User: The target is the YozE SAM-like fold from Sphingobium: MEHAGPAQFAAGKKPPFGQWLIEQDKRTGAIGDLAKHARADRAFPRNGGVKDVWKRLNSIQVESEIYDAMEEAELDYLAL

The starting antibody Fv, with its heavy chain (HC) and light chain (LC) each numbered sequentially, is: VH: QVQLKESGPGLVAPSQSLSITCTVSGFFGIYSKVNWVRQPPEKGLEWLGMIAYDGSTSYNSALKSRLSITKDNSKSQVFLKMNSLQTDDTARYYCAMEGRYPPLAYWGQGTLVTVSA VL: NIMMTQSPSSLAVSAGEKVTMSCKSSQSLYDEDFDDDSLAWYQQKPGQSPKLLIYWASDRNSGVPDRFTGSGSGTDFTLTINSVQTEDLAVYYCHQTYSGSTFGGGTKLEIK

In silico complex, binder last:
Amino acid sequence: MEHAGPAQFAAGKKPPFGQWLIEQDKRTGAIGDLAKHARADRAFPRNGGVKDVWKRLNSIQVESEIYDAMEEAELDYLAL
Amino acid sequence: QVQLKESGPGLVAPSQSLSITCTVSGFFGIYSKVNWVRQPPEKGLEWLGMIAYDGSTSYNSALKSRLSITKDNSKSQVFLKMNSLQTDDTARYYCAMEGRYPPLAYWGQGTLVTVSA
Amino acid sequence: NIMMTQSPSSLAVSAGEKVTMSCKSSQSLYDEDFDDDSLAWYQQKPGQSPKLLIYWASDRNSGVPDRFTGSGSGTDFTLTINSVQTEDLAVYYCHQTYSGSTFGGGTKLEIK
């Protein structure tokens, strides 16, 4: 069973996670702050899935608040 | 930054129980799992078990009957209890945390437990 | 229970040489949900805690020099050090987290 990725979003109804996340920058709260962080990151995987975004955040060793926000964002995205 | 620190008894007599505390500072999220790993002197790493944020546990099947892992989220502490110690349970005991990705990225410095009469 | 077998148990090389070491699992570590293998490599220098080098078989952890390369899939995995440095003296462990958790027996690397 394939999970969310670029091909699935082309056939389905939601964008790749990275693309979805950077579009959340107008939300208040933790997810909005994460989205603003992602938009400022020139290496952010905008066409990447949840795994790719986690790998990026780990590689730059973000603060704990960003990890908390990422867990929340993942849950929101999966519930779409 | 995530940091882990083990606190244990040092010396334990045979047939007694071991209790070690792992204190986690920094991030401890819903995908986080705290693992216990031991290393006897000059030997390899042996996984003992883990506890997830929701309290679910998993244990090394060879040691399961002697192990109990519990936690107190309000204190950011995880506890290892091991019963019926023998001299070959002498080892450095580590706690290590796996997050969503990558696995076991954060390790404590370990605490030496010596089992001797 | 997934068994992890590392080889060789030890080896010694000169600085600058290329080193490869093997890790084999008793069953596939490929996780369909993540489209990757749940395999990591750790370096443990004398007197230190283990340090994560590689995760998901081939992804380098933060701060790990690019001379360290993980490869392989399924049941067969390799850690390669392109040009060994004197500070690479350590024991290297593979580790699976696909089902439970199992460390390999380790490969001890010495520098001549």

Advisor: All the structures and changes in binding that follow come from prediction rather than measurement.

User: The first mutant is HC Y101Q/LC E32Y. HC Y101, in CDR-H3, lies against target K51 and W54, while LC E32, in CDR-L1, has no lasting contact. What happens?

Advisor: The pair is predicted to be neutral, so the starting design remains the template. The antibody sits differently: HC Q101 only grazes K51 and W54, while LC Y32 meets target K13 and K14 and hydrogen-bonds to the K14 backbone. The new contacts may offset the lost ones.

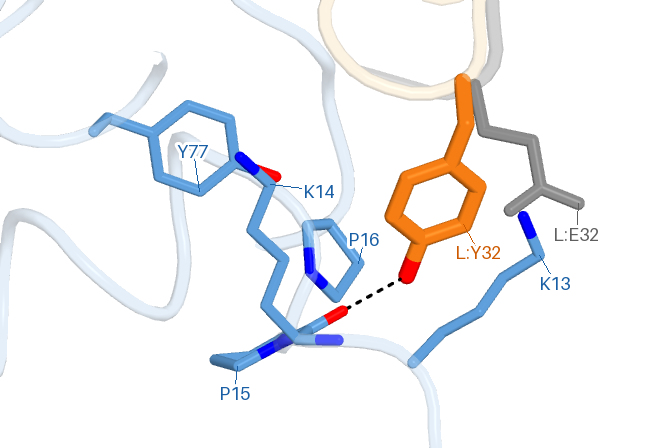
LC E32Y near target K13, K14 and Y77, with the old binder overlaid on the new pose, the old side chain gray, the new one orange and target residues blue. In every panel, a dashed line is a polar contact in that particular model; a bond that most other predictions lack is treated as absent in the text.

User: What about HC F27H/LC Y55D? HC F27, in CDR-H1, rests on target S64, Y67, D68 and E71, and framework residue LC Y55 brushes target K55.

Advisor: Computed binding is essentially unchanged, and the template stays. HC H27 hydrogen-bonds to S64, D68 and E71, but LC D55 finds no stable partner, and the LC loses some contacts with target K51 and Q61. Gains on one chain may cancel losses on the other.

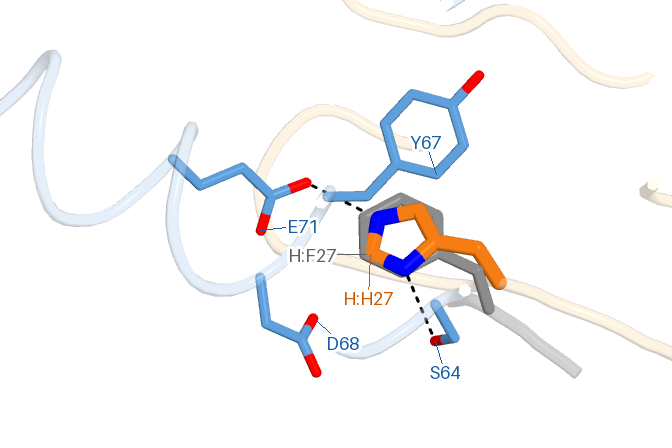
HC F27H with target S64, Y67, D68 and E71.

User: Next is HC F27Y/LC F34D, changing the same HC ring and a CDR-L1 residue whose backbone hydrogen-bonds to target K51.

Advisor: This mutant is predicted to bind more tightly and becomes the template. HC Y27 keeps the packing against S64, Y67 and E71 and adds a hydrogen bond to E71. LC D34 retains the backbone bond, while LC S62 trades target Q61 for the backbone of target S59. The tyrosine hydroxyl may help, as may an acid near K51, but their effects cannot be separated.

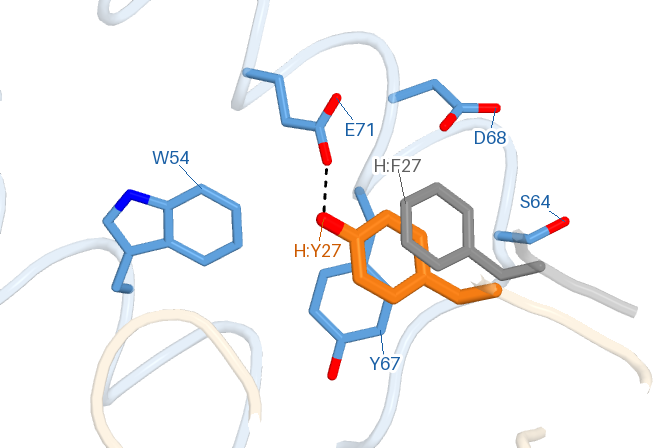
HC F27Y with target W54, S64, Y67, D68 and E71.

User: In HC G29P/LC D36L, the CDR-H1 glycine only skims target E71, and the CDR-L1 aspartate forms a salt bridge with target K51. How does that fare?

Advisor: Computed binding goes down sharply, so neither mutation is kept. The complex cannot be modelled reliably, leaving the new contacts unknown. Leucine cannot form the salt bridge and proline restricts a flexible backbone, so either could be responsible.

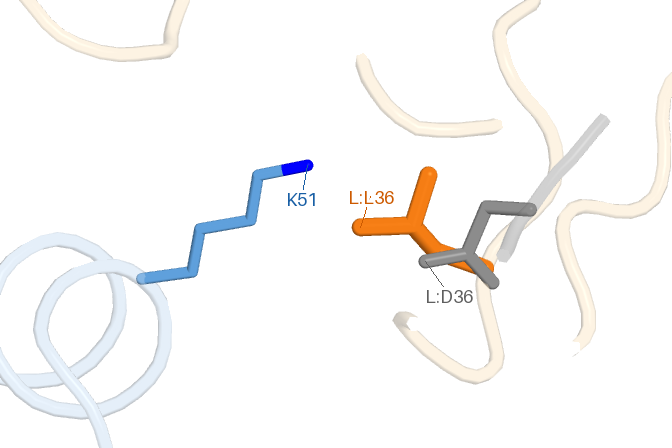
LC D36L with target K51.

User: And HC Y27F/G29H? This changes that glycine along with the tyrosine that hydrogen-bonds to target E71.

Advisor: It is predicted to be deleterious, and the template stands. Again the placement is too uncertain to read contacts from. Phenylalanine lacks the hydroxyl and histidine may crowd the loop, but both explanations are tentative.

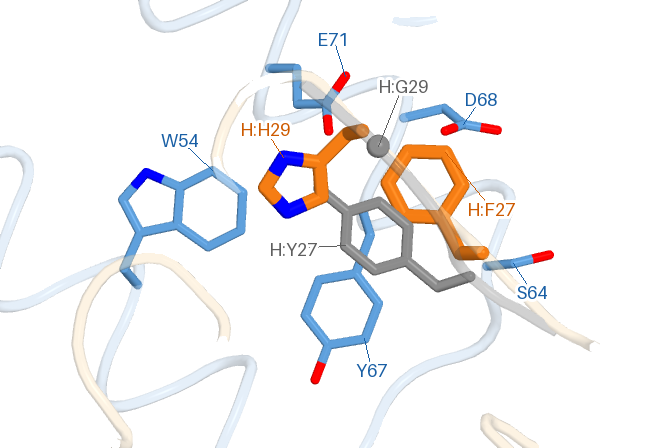
HC Y27F/G29H, overlaid on the earlier design's pose, with target W54, S64, Y67, D68 and E71.

User: HC G26L/Y106L alters a CDR-H1 residue that grazes target S64 and a CDR-H3 residue that grazes target Y67. What is the effect?

Advisor: The mutant is predicted to bind more weakly and is set aside. Neither leucine holds a contact with the target, although LC D59 gains packing against target K55. These small changes explain little; the original residues may help shape their loops.

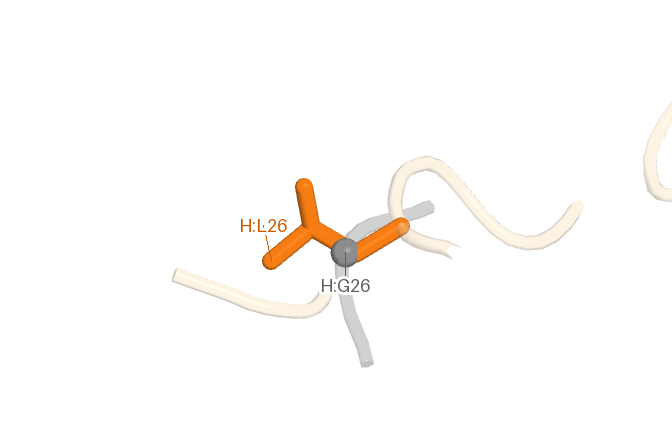
HC G26L, with no target residue near enough to be drawn.

User: Now take HC Y31F/R100E. HC Y31, in CDR-H1, touches target W54, E71 and E74 and hydrogen-bonds to E74. HC R100, in CDR-H3, lies against W54 and forms a salt bridge with E74.

Advisor: These mutations are predicted to be damaging and are not carried forward. No dependable pose emerges. Together they remove the hydroxyl and the positive charge that engage E74 and introduce a like charge, which plausibly accounts for the loss.

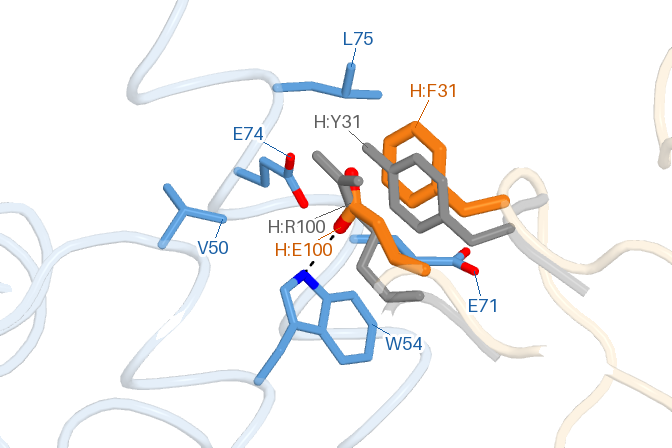
HC Y31F/R100E with target V50, W54, E71, E74 and L75.

User: What does HC P102D/LC N61H do? The CDR-H3 proline sits against target N58, and the CDR-L2 asparagine has no consistent contact.

Advisor: Computed binding goes up, making this the template. HC D102 still sits against N58, LC H61 lightly touches target Q61, and the backbone of HC R100 gains a hydrogen bond to N58. Removing proline may let the loop settle into that bond, though the histidine could also contribute.

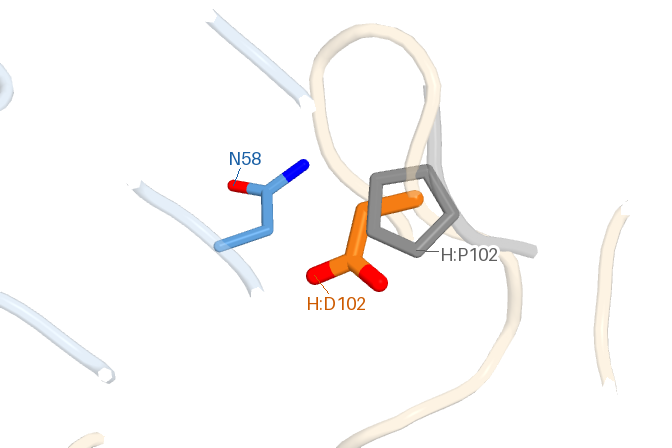
HC P102D with target N58.

User: Then comes HC D102L alone, replacing the aspartate beside target N58.

Advisor: Leucine is predicted to be strongly beneficial and enters the template. It also contacts N58, and LC S62 regains its hydrogen bond to target Q61. Although N58 is polar, this spot probably suits a sizeable nonpolar side chain, which avoids the cost of stripping water from a charge that has no partner.

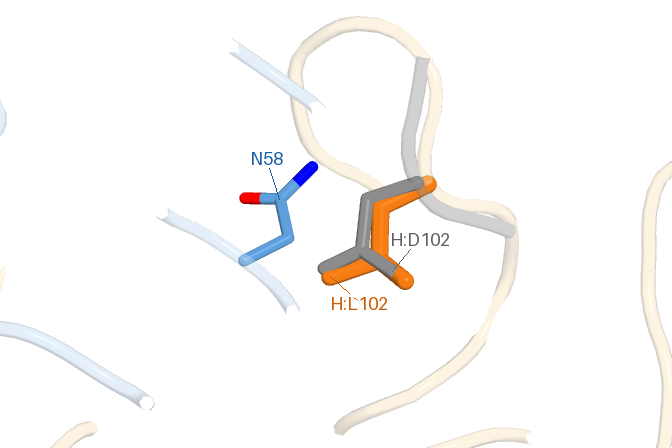
HC D102L with target N58.

User: How about HC Y101W/LC S62L? The tyrosine lies against target K51 and W54, and the CDR-L2 serine hydrogen-bonds to target Q61 and the backbone of S59.

Advisor: Computed binding goes down, and the template is retained. HC W101 additionally reaches target V50, and HC Y27 picks up target D68, but LC L62 loses the serine's hydrogen bonds. The LC D36 salt bridge and LC W56 packing with K51 also disappear. The larger ring may disturb K51, or losing the serine may loosen the LC.

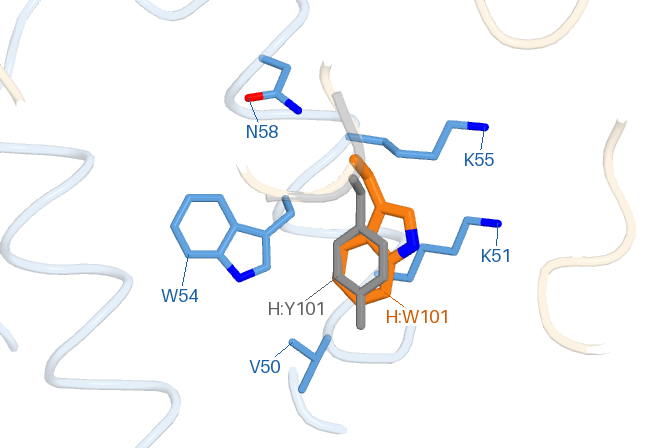
HC Y101W with target V50, K51, W54, K55 and N58.

User: HC Y27I changes only the tyrosine that rests on target S64, Y67 and E71 and hydrogen-bonds to E71. What is the prediction?

Advisor: The mutant is predicted to bind more weakly, so tyrosine stays. Isoleucine keeps S64 and Y67 but no longer reaches E71. This suggests that nonpolar bulk alone falls short of a ring that spans the site and carries a hydrogen-bond donor.

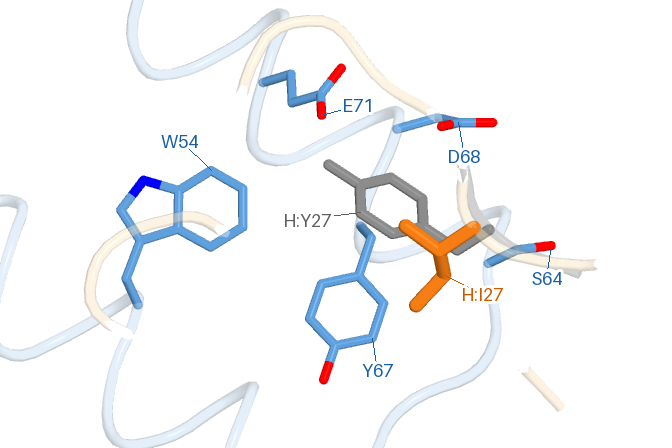
HC Y27I with target W54, S64, Y67, D68 and E71.

User: And HC L102T, at the leucine touching target N58?

Advisor: Threonine is predicted to be severely damaging, and leucine stays. HC T102 hydrogen-bonds to N58, and HC Y106 gains hydrogen bonds to target Y67 and the N58 backbone, while LC S62 lets go of target Q61. The added hydrogen bonds apparently cannot make up for leucine's larger nonpolar surface and the lost Q61 contact.

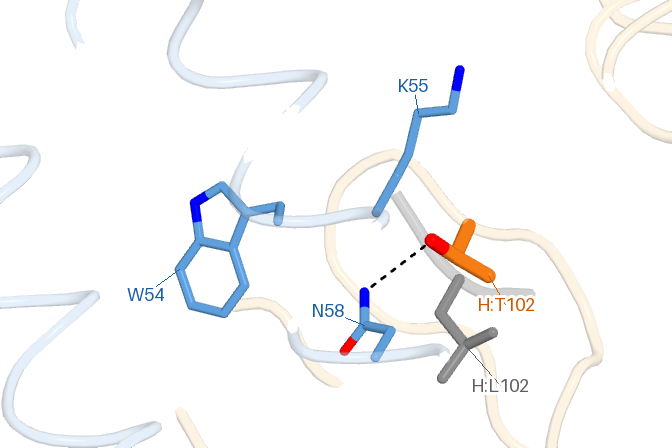
HC L102T with target W54, K55 and N58.

User: HC Y27F/Y31R replaces the tyrosine bonded to target E71 and the one that touches W54 and E71 and bonds to E74. What follows?

Advisor: Computed binding drops steeply, leaving the template as it is. HC F27 rests against the target helix without the E71 hydrogen bond. HC R31 forms a salt bridge with E74 and a backbone hydrogen bond to E71, but loses the packing against W54. A salt bridge may be poor compensation for the ring, though the missing hydroxyl at HC 27 could share the blame.

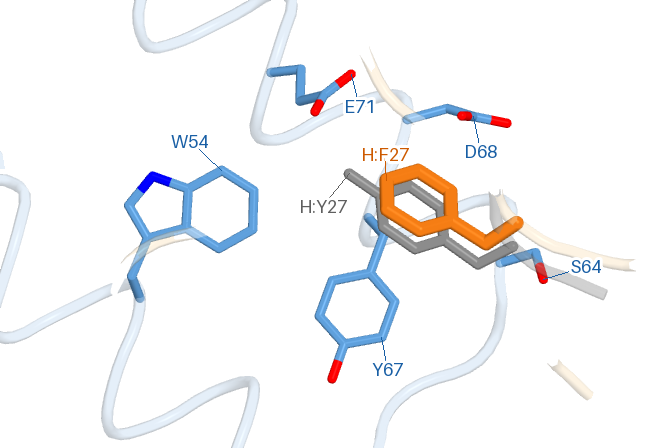
HC Y27F with target W54, S64, Y67, D68 and E71.

User: Consider HC Y27N/L102I, which changes the ring on target S64, Y67 and E71 and the leucine on N58.

Advisor: This mutant is predicted to bind much more weakly and is dropped. HC N27 merely brushes Y67. HC I102 still contacts N58, but LC S62 loses its hydrogen bond to target Q61. Asparagine is probably too short for its site, and isoleucine's branching may fit less well, although that is not tested alone.

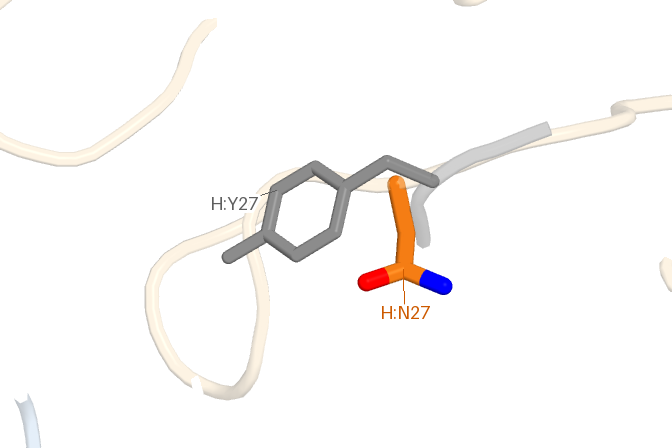
HC Y27N, with the old binder overlaid on the new pose and no target residue near enough to be drawn.

User: What about HC I30L/LC D34R? The CDR-H1 isoleucine touches target E71 and hydrogen-bonds to it through its backbone, and the aspartate's backbone bonds to target K51.

Advisor: The pair is predicted to be highly deleterious and is not adopted. Both new residues keep those contacts, so the contacts do not explain the drop. Arginine might be repelled by K51, or leucine might alter the shape of CDR-H1.

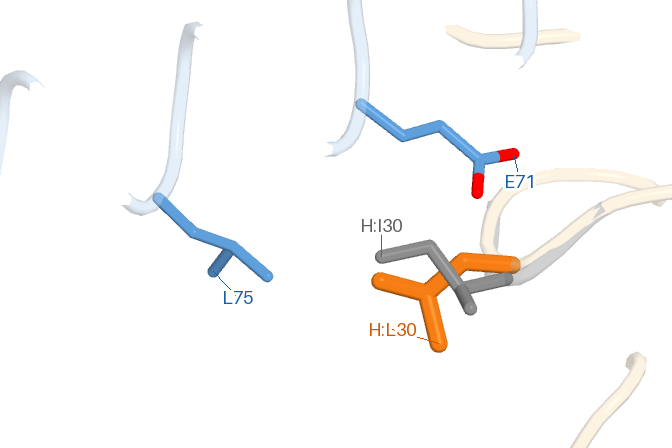
HC I30L with target E71 and L75.

User: Which design comes out best, and what does this target want?

Advisor: The best carries HC F27Y/P102L and LC F34D/N61H. It is predicted to bind much more tightly than the starting design, with a confidently modelled interface. Its sequence is: VH: QVQLKESGPGLVAPSQSLSITCTVSGYFGIYSKVNWVRQPPEKGLEWLGMIAYDGSTSYNSALKSRLSITKDNSKSQVFLKMNSLQTDDTARYYCAMEGRYLPLAYWGQGTLVTVSA VL: NIMMTQSPSSLAVSAGEKVTMSCKSSQSLYDEDDDDDSLAWYQQKPGQSPKLLIYWASDRHSGVPDRFTGSGSGTDFTLTINSVQTEDLAVYYCHQTYSGSTFGGGTKLEIK

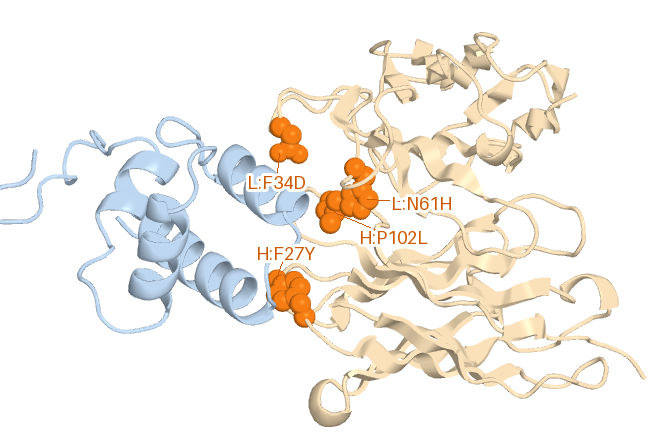
The whole final complex, with the target pale blue, the binder pale orange and side chains that differ from the start as orange spheres.

On the target's largely helical face, the predictions favor tyrosine at HC 27, spanning S64, Y67 and E71, and leucine at HC 102 against N58. These preferences are the clearest because single mutations test them.

Less directly, they favor keeping HC Y31 and R100 against target W54 and E74, HC I30 at E71, and HC Y101 against K51 and W54. On the LC, acidic D34, D36 and D59 suit target K51 and K55, W56 lies against both lysines, and small, polar S62 bonds to S59 and Q61.

The predictions disfavor shorter, non-aromatic residues at HC 27 and aspartate or threonine in place of leucine at HC 102, even when hydrogen bonds are gained. Paired mutations also caution against replacing the glycines at HC 26 and 29, or putting like charges beside target E74 or K51.